The binder, an 80-residue minibinder, covers a patch of an acylphosphatase from the PVC group of bacteria, where helices meet neighbouring loops. All structures and binding effects here are inferred by computation, not observed.

Target: MIRRTIHFTGRVQGVGFRACTASIARNHDVAGTVENLPDGRVRLEVQGERSELDVFLDAIDRELGRHVRHREVADATPEPRLGDPAALNAFRVLR

Starting binder: SRQEEIERAQLAVKQEIIAVRRAVRRRGRPTEALVARLRAALEQVNALLERITDPGLRGISEDQRKGVLDQIADYERRLQ

Predicted structure:
């Protein structure tokens, strides 16, 4: 299990990016959050097995990639506050 | 309660979607049997949507329905 933080740059705010990300996450073994940042980026923080994160992020790219100019990715150790990937409501939209 | 029954069914649908996806990845390809499992999950989701009025619970099944339909379409293309 790993934690992955992705910062999306582009036309990512005001286009339903967070809602669409959460909708996709519903059908994946991932836990985490998505939020708009004051600098205009979207921060996705997600944890799960590496293969599950790869599948989830591929789905994000297919649905939302047209809005993304650039993304920065960092991996880290799991954060208990992000929750259990197996739970029904493991992924949340923050402000 | 009715809400708890709905949530258990939604969790079972999530588990089935993920199990099928993992089986396809492990095999390297989809099969007609694995697509049939997704179609059964779609029937479960559609049945749940007929019973749900709470917007929060309904949103979960709507997201599952979209996800299952997208996955079926992808796998059917790869079977051709």
């Amino acid at each position: 299990m790993i934690r992955r933080t992705i910062h999306f740059t582009g036309r990512v705010q005001g286009v339903g990016f967070r809602a669409c990300t959460a909708s996709i996450a519903r059908n994946h073994d991932v836990a985490g959050t998505v939020e708009n940042l004051p600098d205009g980026r979207v921060r996705l923080e997600v944890q799960g097995e590496r293969s599950e994160l790869d599948v989830f992020l591929d789905a994000i790219d297919r649905e939302l990639g047209r809005h993304v100019r650039h993304r920065e990715v960092a991996d880290a150790t799991p954060e208990p506050r992000l929750g259990d990937p197996a739970a029904l409501n493991a992924f949340r939209v923050l402000r | 309660s009715r809400q708890e029954e709905i949530e258990r069914a939604q969790l079972a649908v999530k588990q089935e979607i993920i199990a099928v996806r993992r089986a396809v990845r492990r095999r390297g390809r989809p099969t007609e049997a694995l697509v049939a499992r997704l179609r059964a999950a779609l029937e479960q989701v559609n049945a749940l949507l007929e019973r749900i009025t709470d917007p929060g619970l309904r949103g979960i099944s709507e997201d599952q329905r979209k996800g299952v339909l997208d996955q079926i379409a992808d796998y059917e293309r790869r079977l051709q």

Edits are always to the binder, and the target's residues are marked as such. Each mutant is built on and compared with the incumbent, the best design so far.

Can I order Ile60Trp + Asp63Asn without worrying about losing binding? In helix 3, Ile60 packs against target Arg26 and Leu88, while Asp63 salt-bridges target Arg26 and hydrogen-bonds to target Ser23 and Asn27.

Result: No, predicted binding drops sharply, and no reliable pose emerges. Asparagine lacks the charge for a salt bridge, and tryptophan may be too bulky.

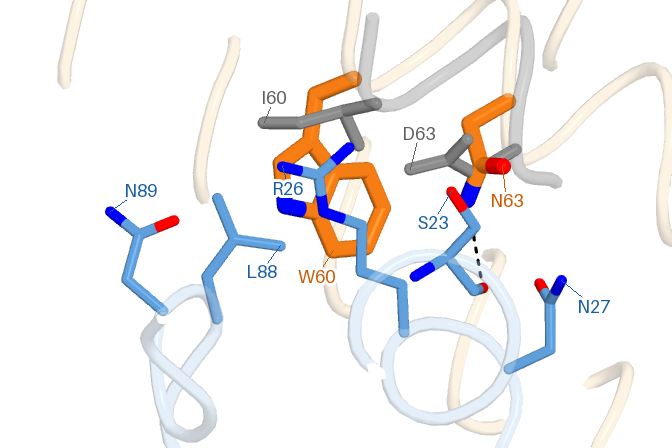
Ile60Trp + Asp63Asn near target Arg26 and Leu88, with old side chains gray, new ones orange and target residues blue. Each close-up shows one of several predicted models, with close polar atoms joined by dashes; the discussion ignores those that don't recur across predictions.

Is Glu7Lys + Arg25Phe deleterious to binding? In helix 1, Glu7 rests on target Leu88, and Arg25 grazes target Ser51 and Val55.

Result: Yes, it is predicted to be strongly deleterious. Its placement is uncertain, so contacts cannot separate the charge reversal from the added ring.

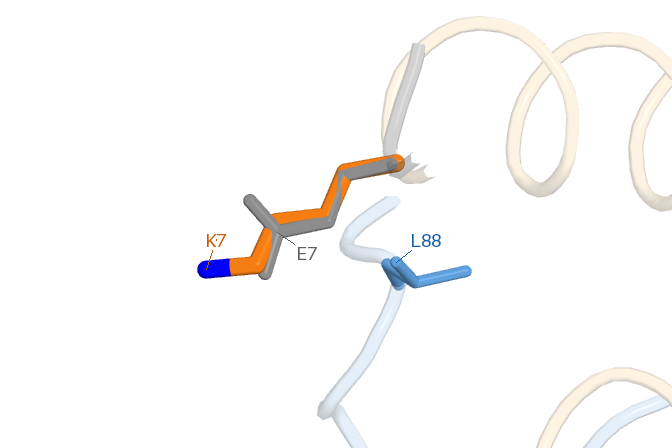
Glu7Lys beside target Leu88.

Does Ile18Leu + Arg25Leu hold the target more tightly? Ile18, in helix 1, lies against target Asn27, His28 and Asp29; Arg25 makes only glancing contact.

Result: Seemingly not; its predicted grip loosens greatly, with no dependable pose. Altered branching at 18 or lost charge at 25 could be responsible.

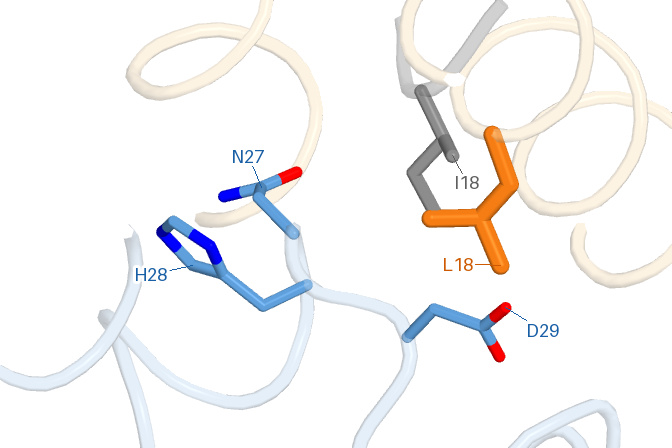
Ile18Leu by target Asn27, His28 and Asp29.

Does Leu11Met + Arg21Lys lose or gain affinity? In helix 1, Leu11 packs against target Leu88, while Arg21 hydrogen-bonds to the target's Asn27 backbone and leans on its His28.

Result: It loses much predicted affinity. Met11 adds target Ala87, and Lys21 hydrogen-bonds to both old partners. Binder Ile18 slips off target Asn27, but that hardly explains so large a loss.

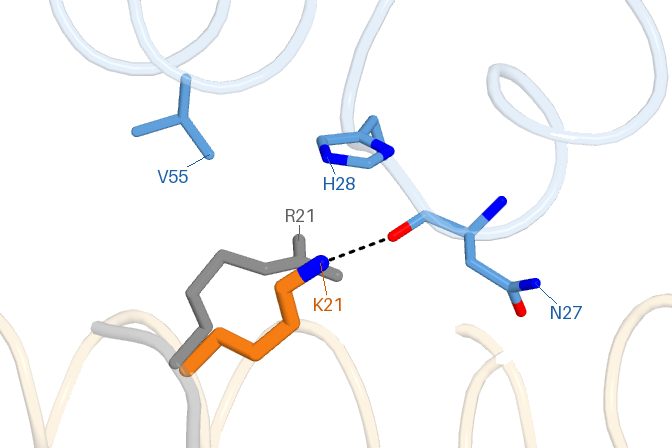
Arg21Lys near target Asn27 and His28.

How would you classify Arg21Ala + Ile52Val: affinity-enhancing, affinity-reducing or neutral? Arg21 bonds to the target's Asn27 backbone; binder Ile52, in a loop, has no lasting target contact.

Result: Affinity-enhancing, by prediction, and both edits enter the incumbent. Ala21 packs against target Asn27, while Val52 still lacks a steady partner. The pose shifts: binder Arg25 now hydrogen-bonds to the target's Asn27 backbone and His28, and binder Gln71 to target Asn27, while binder Asp63 loses its bonds to target Ser23 and Asn27. Alanine may make room for this arrangement, though neither edit is tested alone.

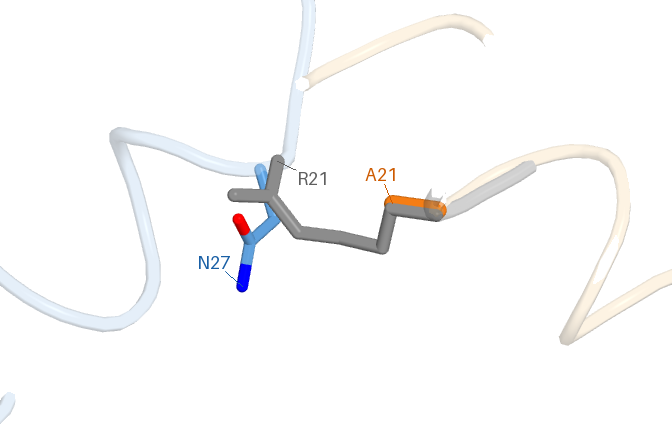
Arg21Ala at target Asn27, with the old binder overlaid on the new pose.

Does Glu7Asp + Arg25Ile improve binding, or is it a liability? Glu7 touches target Leu88; Arg25 has its new hydrogen bonds and packs against target Val55.

Result: It is a major predicted liability, without a trustworthy pose. Isoleucine's side chain cannot hydrogen-bond, and aspartate has less reach than glutamate.

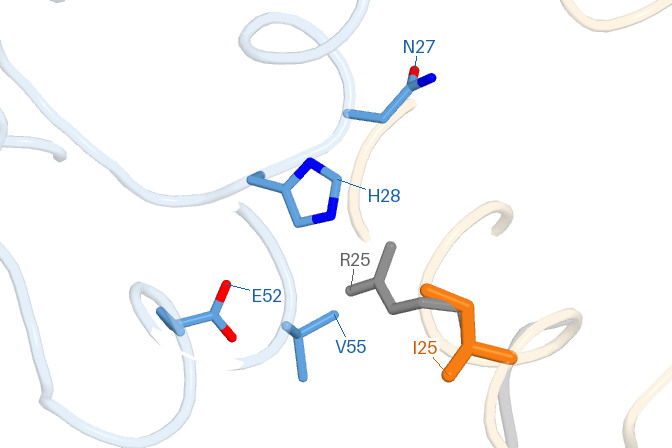
Arg25Ile near target Asn27, His28 and Val55, overlaid on the earlier pose.

Can I order Ile18Met + Gln71Thr without risking binding? Ile18 now lies on target His28 and Asp29, and Gln71, in helix 3, hydrogen-bonds to target Asn27.

Result: No, predicted binding falls steeply. Yet Met18 adds target Asn27, Thr71 keeps the hydrogen bond, and binder Arg25 gains a salt bridge to target Glu52. The contacts leave this loss unexplained.

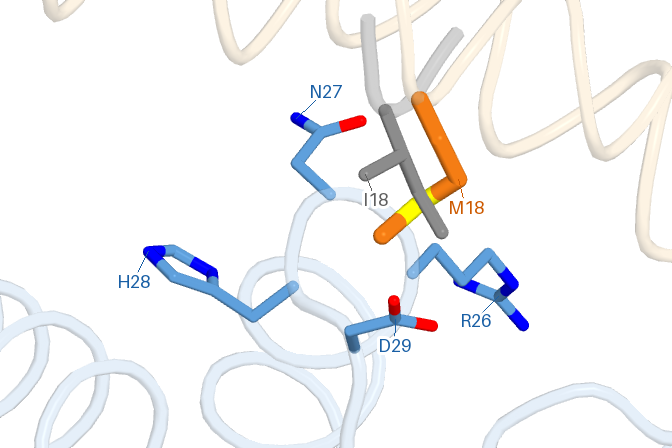
Ile18Met by target Asn27, His28 and Asp29.

Is Ile18Phe + Ala21Arg deleterious? Ile18 covers target His28 and Asp29, and Ala21 sits against target Asn27.

Result: Yes, severely so in the prediction, and the pose is unresolved. Two larger side chains a helical turn apart may crowd this stretch of the target.

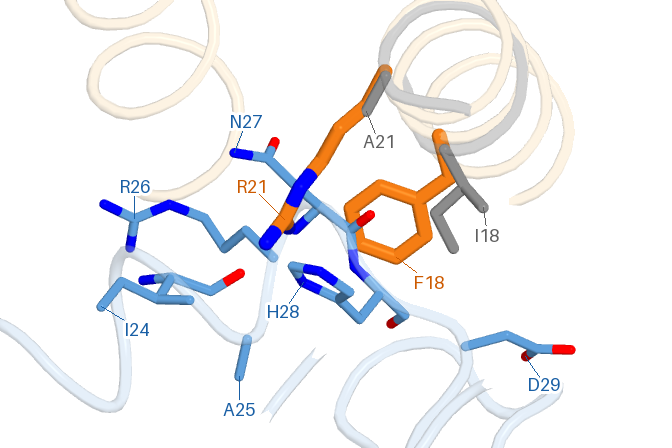
Ile18Phe + Ala21Arg near target Asn27, His28 and Asp29, overlaid on the earlier pose.

Does Ala21Thr + Asp63Trp hold on more tightly? Ala21 touches target Asn27, and Asp63 pairs with target Arg26.

Result: Seemingly not; the modelled grip is far looser, with no credible placement. As with asparagine earlier, losing the acid at 63 may hurt, though threonine's extra bulk could too.

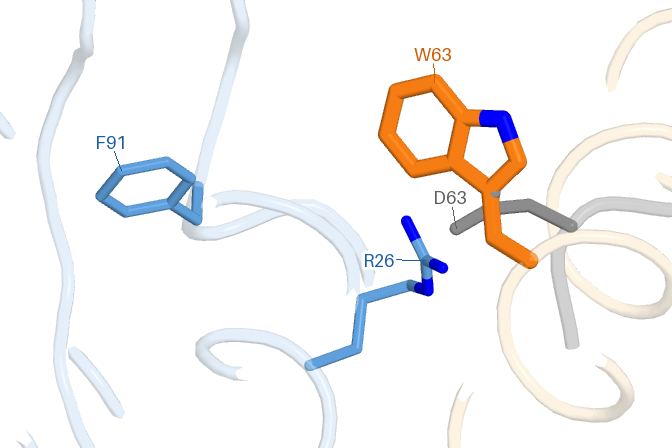
Asp63Trp near target Arg26 and Phe91.

Does Lys14Met + Arg22His lose or gain affinity? In helix 1, Lys14 hydrogen-bonds to the backbone of target Pro85 and Ala87, and Arg22 salt-bridges target Asp29 and Glu52.

Result: It loses heavily in predicted affinity and finds no convincing pose. Methionine cannot donate those hydrogen bonds, and the shorter, mostly neutral histidine probably cannot bridge the acids.

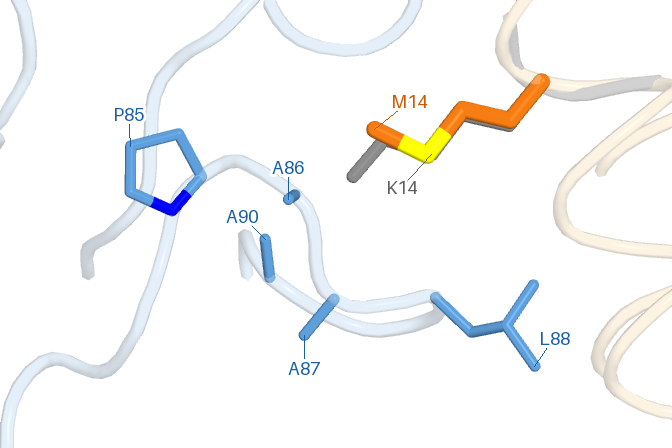
Lys14Met near target Pro85 and Ala87, overlaid on the earlier pose.

Is Glu7Trp + Ile60Ala affinity-enhancing, affinity-reducing or neutral? Both original residues pack against target Leu88.

Result: Affinity-reducing, as modelled. Ala60 still meets target Leu88, but Trp7 only brushes it, and binder Asp63 loses its salt bridge to target Arg26. Thinner packing around the leucine may loosen the fit.

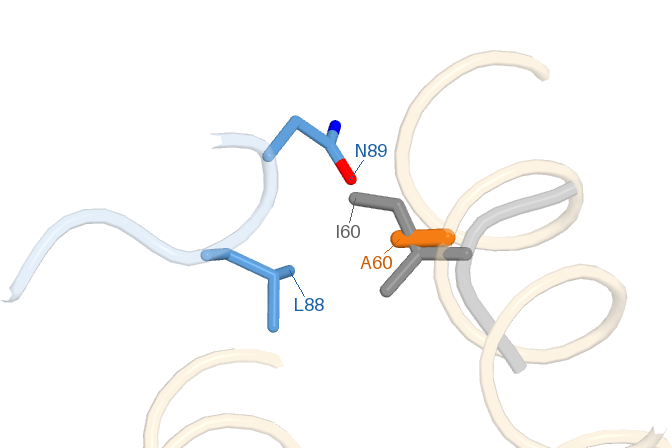
Ile60Ala by target Leu88 and Asn89.

Does Gly67Lys + Gln71Thr improve binding, or is it a liability? Gly67, in helix 3, scarcely reaches target Arg26; Gln71 bonds to target Asn27.

Result: It is a large predicted liability. Lys67 packs against target Asn27, but Thr71 has no stable contact, and binder Arg25 loses its bond to target His28. Both mutants with Thr71 fare badly, so threonine may suit this position poorly.

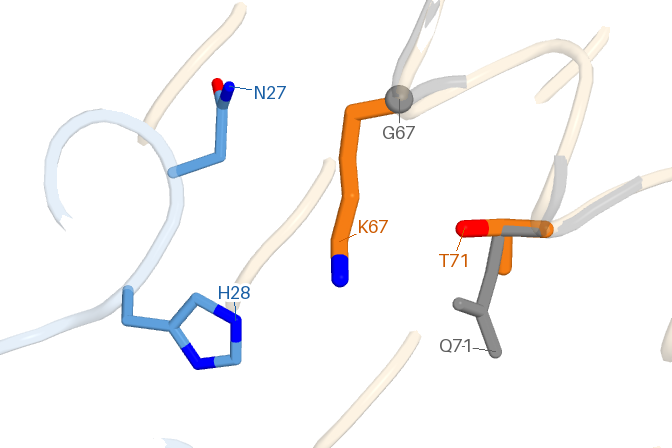
Gly67Lys + Gln71Thr near target Asn27 and His28, with the old binder overlaid on the new pose.

Can I order Glu7Asn + Ile17Leu and expect to keep binding? Glu7 rests on target Leu88; Ile17, in helix 1, skims target Arg26 and Asn27.

Result: No, binding is predicted to drop. Asn7 keeps its contact, and Leu17 only skims target Asn27. The cost may be indirect, as binder Ile18 leaves target Asp29 and binder Arg25 loses its bond to the target's Asn27 backbone.

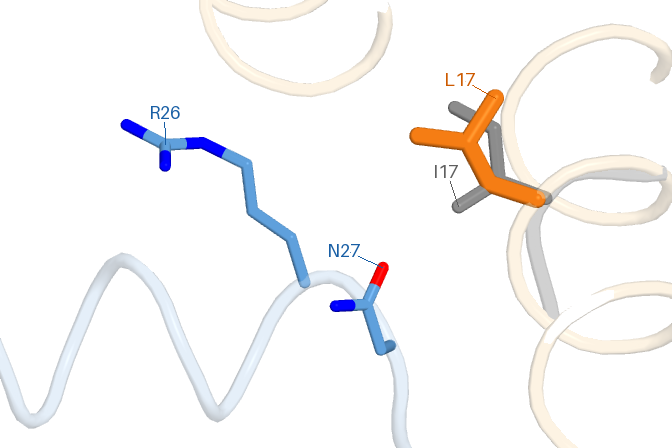
Ile17Leu near target Arg26 and Asn27.

Is Ile17Glu + Ile60Phe deleterious? Ile17 lightly touches target Arg26 and Asn27, and Ile60 packs against target Leu88.

Result: Yes, the predicted harm is large. The binder docks differently, with Phe60 on target Val15, Gly16, Phe17 and His67, and Glu17 near the like-charged target Glu63. The new ring or charge may fit the original site badly.

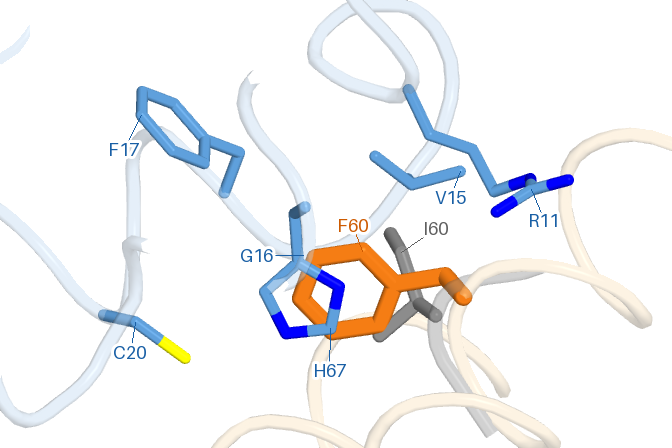
Ile60Phe near target Val15, Phe17 and His67, with the old binder overlaid on the new pose.

Does Ile17Met + Gln71Asn hold on more tightly? Ile17 hardly reaches target Arg26 and Asn27, while Gln71 hydrogen-bonds to the latter.

Result: Seemingly yes; its predicted grip is far tighter, and both edits join the incumbent. Met17 packs against target Arg26 and Asn71 keeps the hydrogen bond, although binder Arg25 loses its bond to target His28. Flexible methionine may reach the arginine's hydrocarbon stem, and the shorter amide may fit more snugly; their shares cannot be separated.

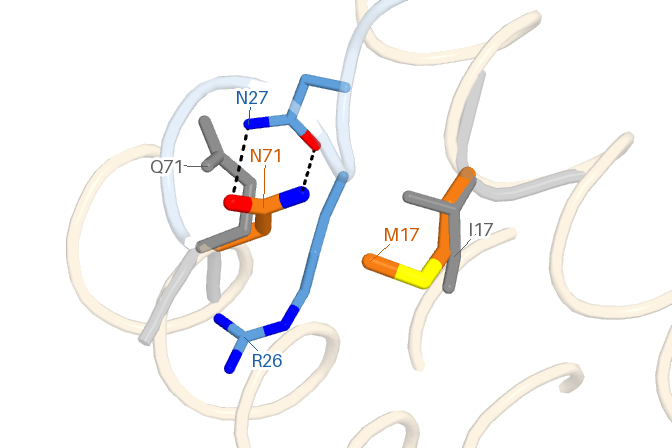
Ile17Met + Gln71Asn at target Arg26 and Asn27.

Does Arg22Trp + Lys66Arg lose or gain affinity? Arg22 bridges target Asp29 and Glu52; Lys66, in helix 3, grazes target Arg26.

Result: It loses a great deal of predicted affinity. Trp22 finds no steady partner, and Arg66 sits close to target Arg26, probably trading attraction for repulsion.

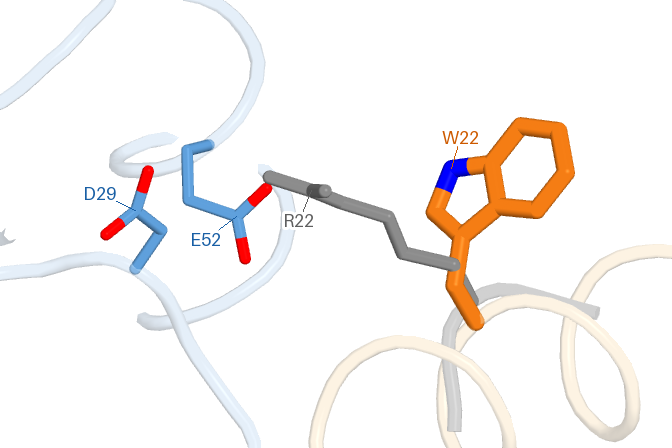
Arg22Trp near target Asp29 and Glu52.

How would you classify the effect of Lys14Ser + Met17Asp on affinity? Lys14 bonds to the backbone of target Pro85 and Ala87, and Met17 lies on target Arg26.

Result: Strongly affinity-reducing, by prediction, with no reliable pose. Serine is probably too short to reach the loop, and aspartate gives up methionine's nonpolar packing.

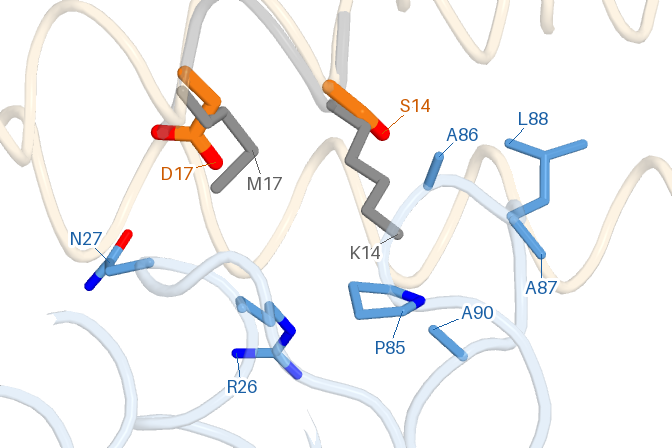
Lys14Ser + Met17Asp near target Arg26, Pro85 and Ala87, overlaid on the earlier pose.

The best design overall carries Ile17Met + Arg21Ala + Ile52Val + Gln71Asn. It is predicted to bind far better than the start, with a confidently modelled interface.

Final binder: SRQEEIERAQLAVKQEMIAVARAVRRRGRPTEALVARLRAALEQVNALLERVTDPGLRGISEDQRKGVLDNIADYERRLQ

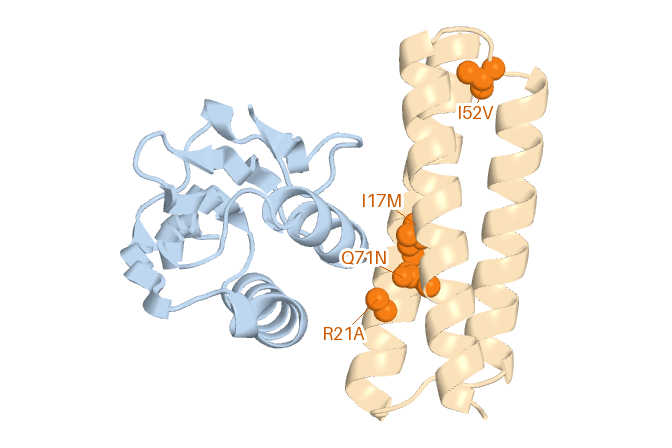
The final complex, with the target pale blue, the binder pale orange and side chains changed from the start as orange spheres.

What does this target want? Since edits come in pairs, each preference is an inference. Around target Arg26, the predictions favor flexible, nonpolar Met17 and acidic Asp63. At target Asn27, they favor small Ala21 and the short amide of Asn71, with Ile18 covering target Asn27 through Asp29. Long, positive side chains suit three positions: Lys14 for the backbone of the target's loop, Arg22 for target Asp29 and Glu52, and Arg25, which packs on target Val55. Binder Glu7, Gln10, Leu11 and Ile60 surround target Leu88.

The predictions disfavor aromatic rings at these binder positions, acids at 17, threonine at 71, removing the charges at 14, 22, 25 or 63, and bringing another positive charge close to target Arg26. Extra contacts alone do not guarantee better predicted binding.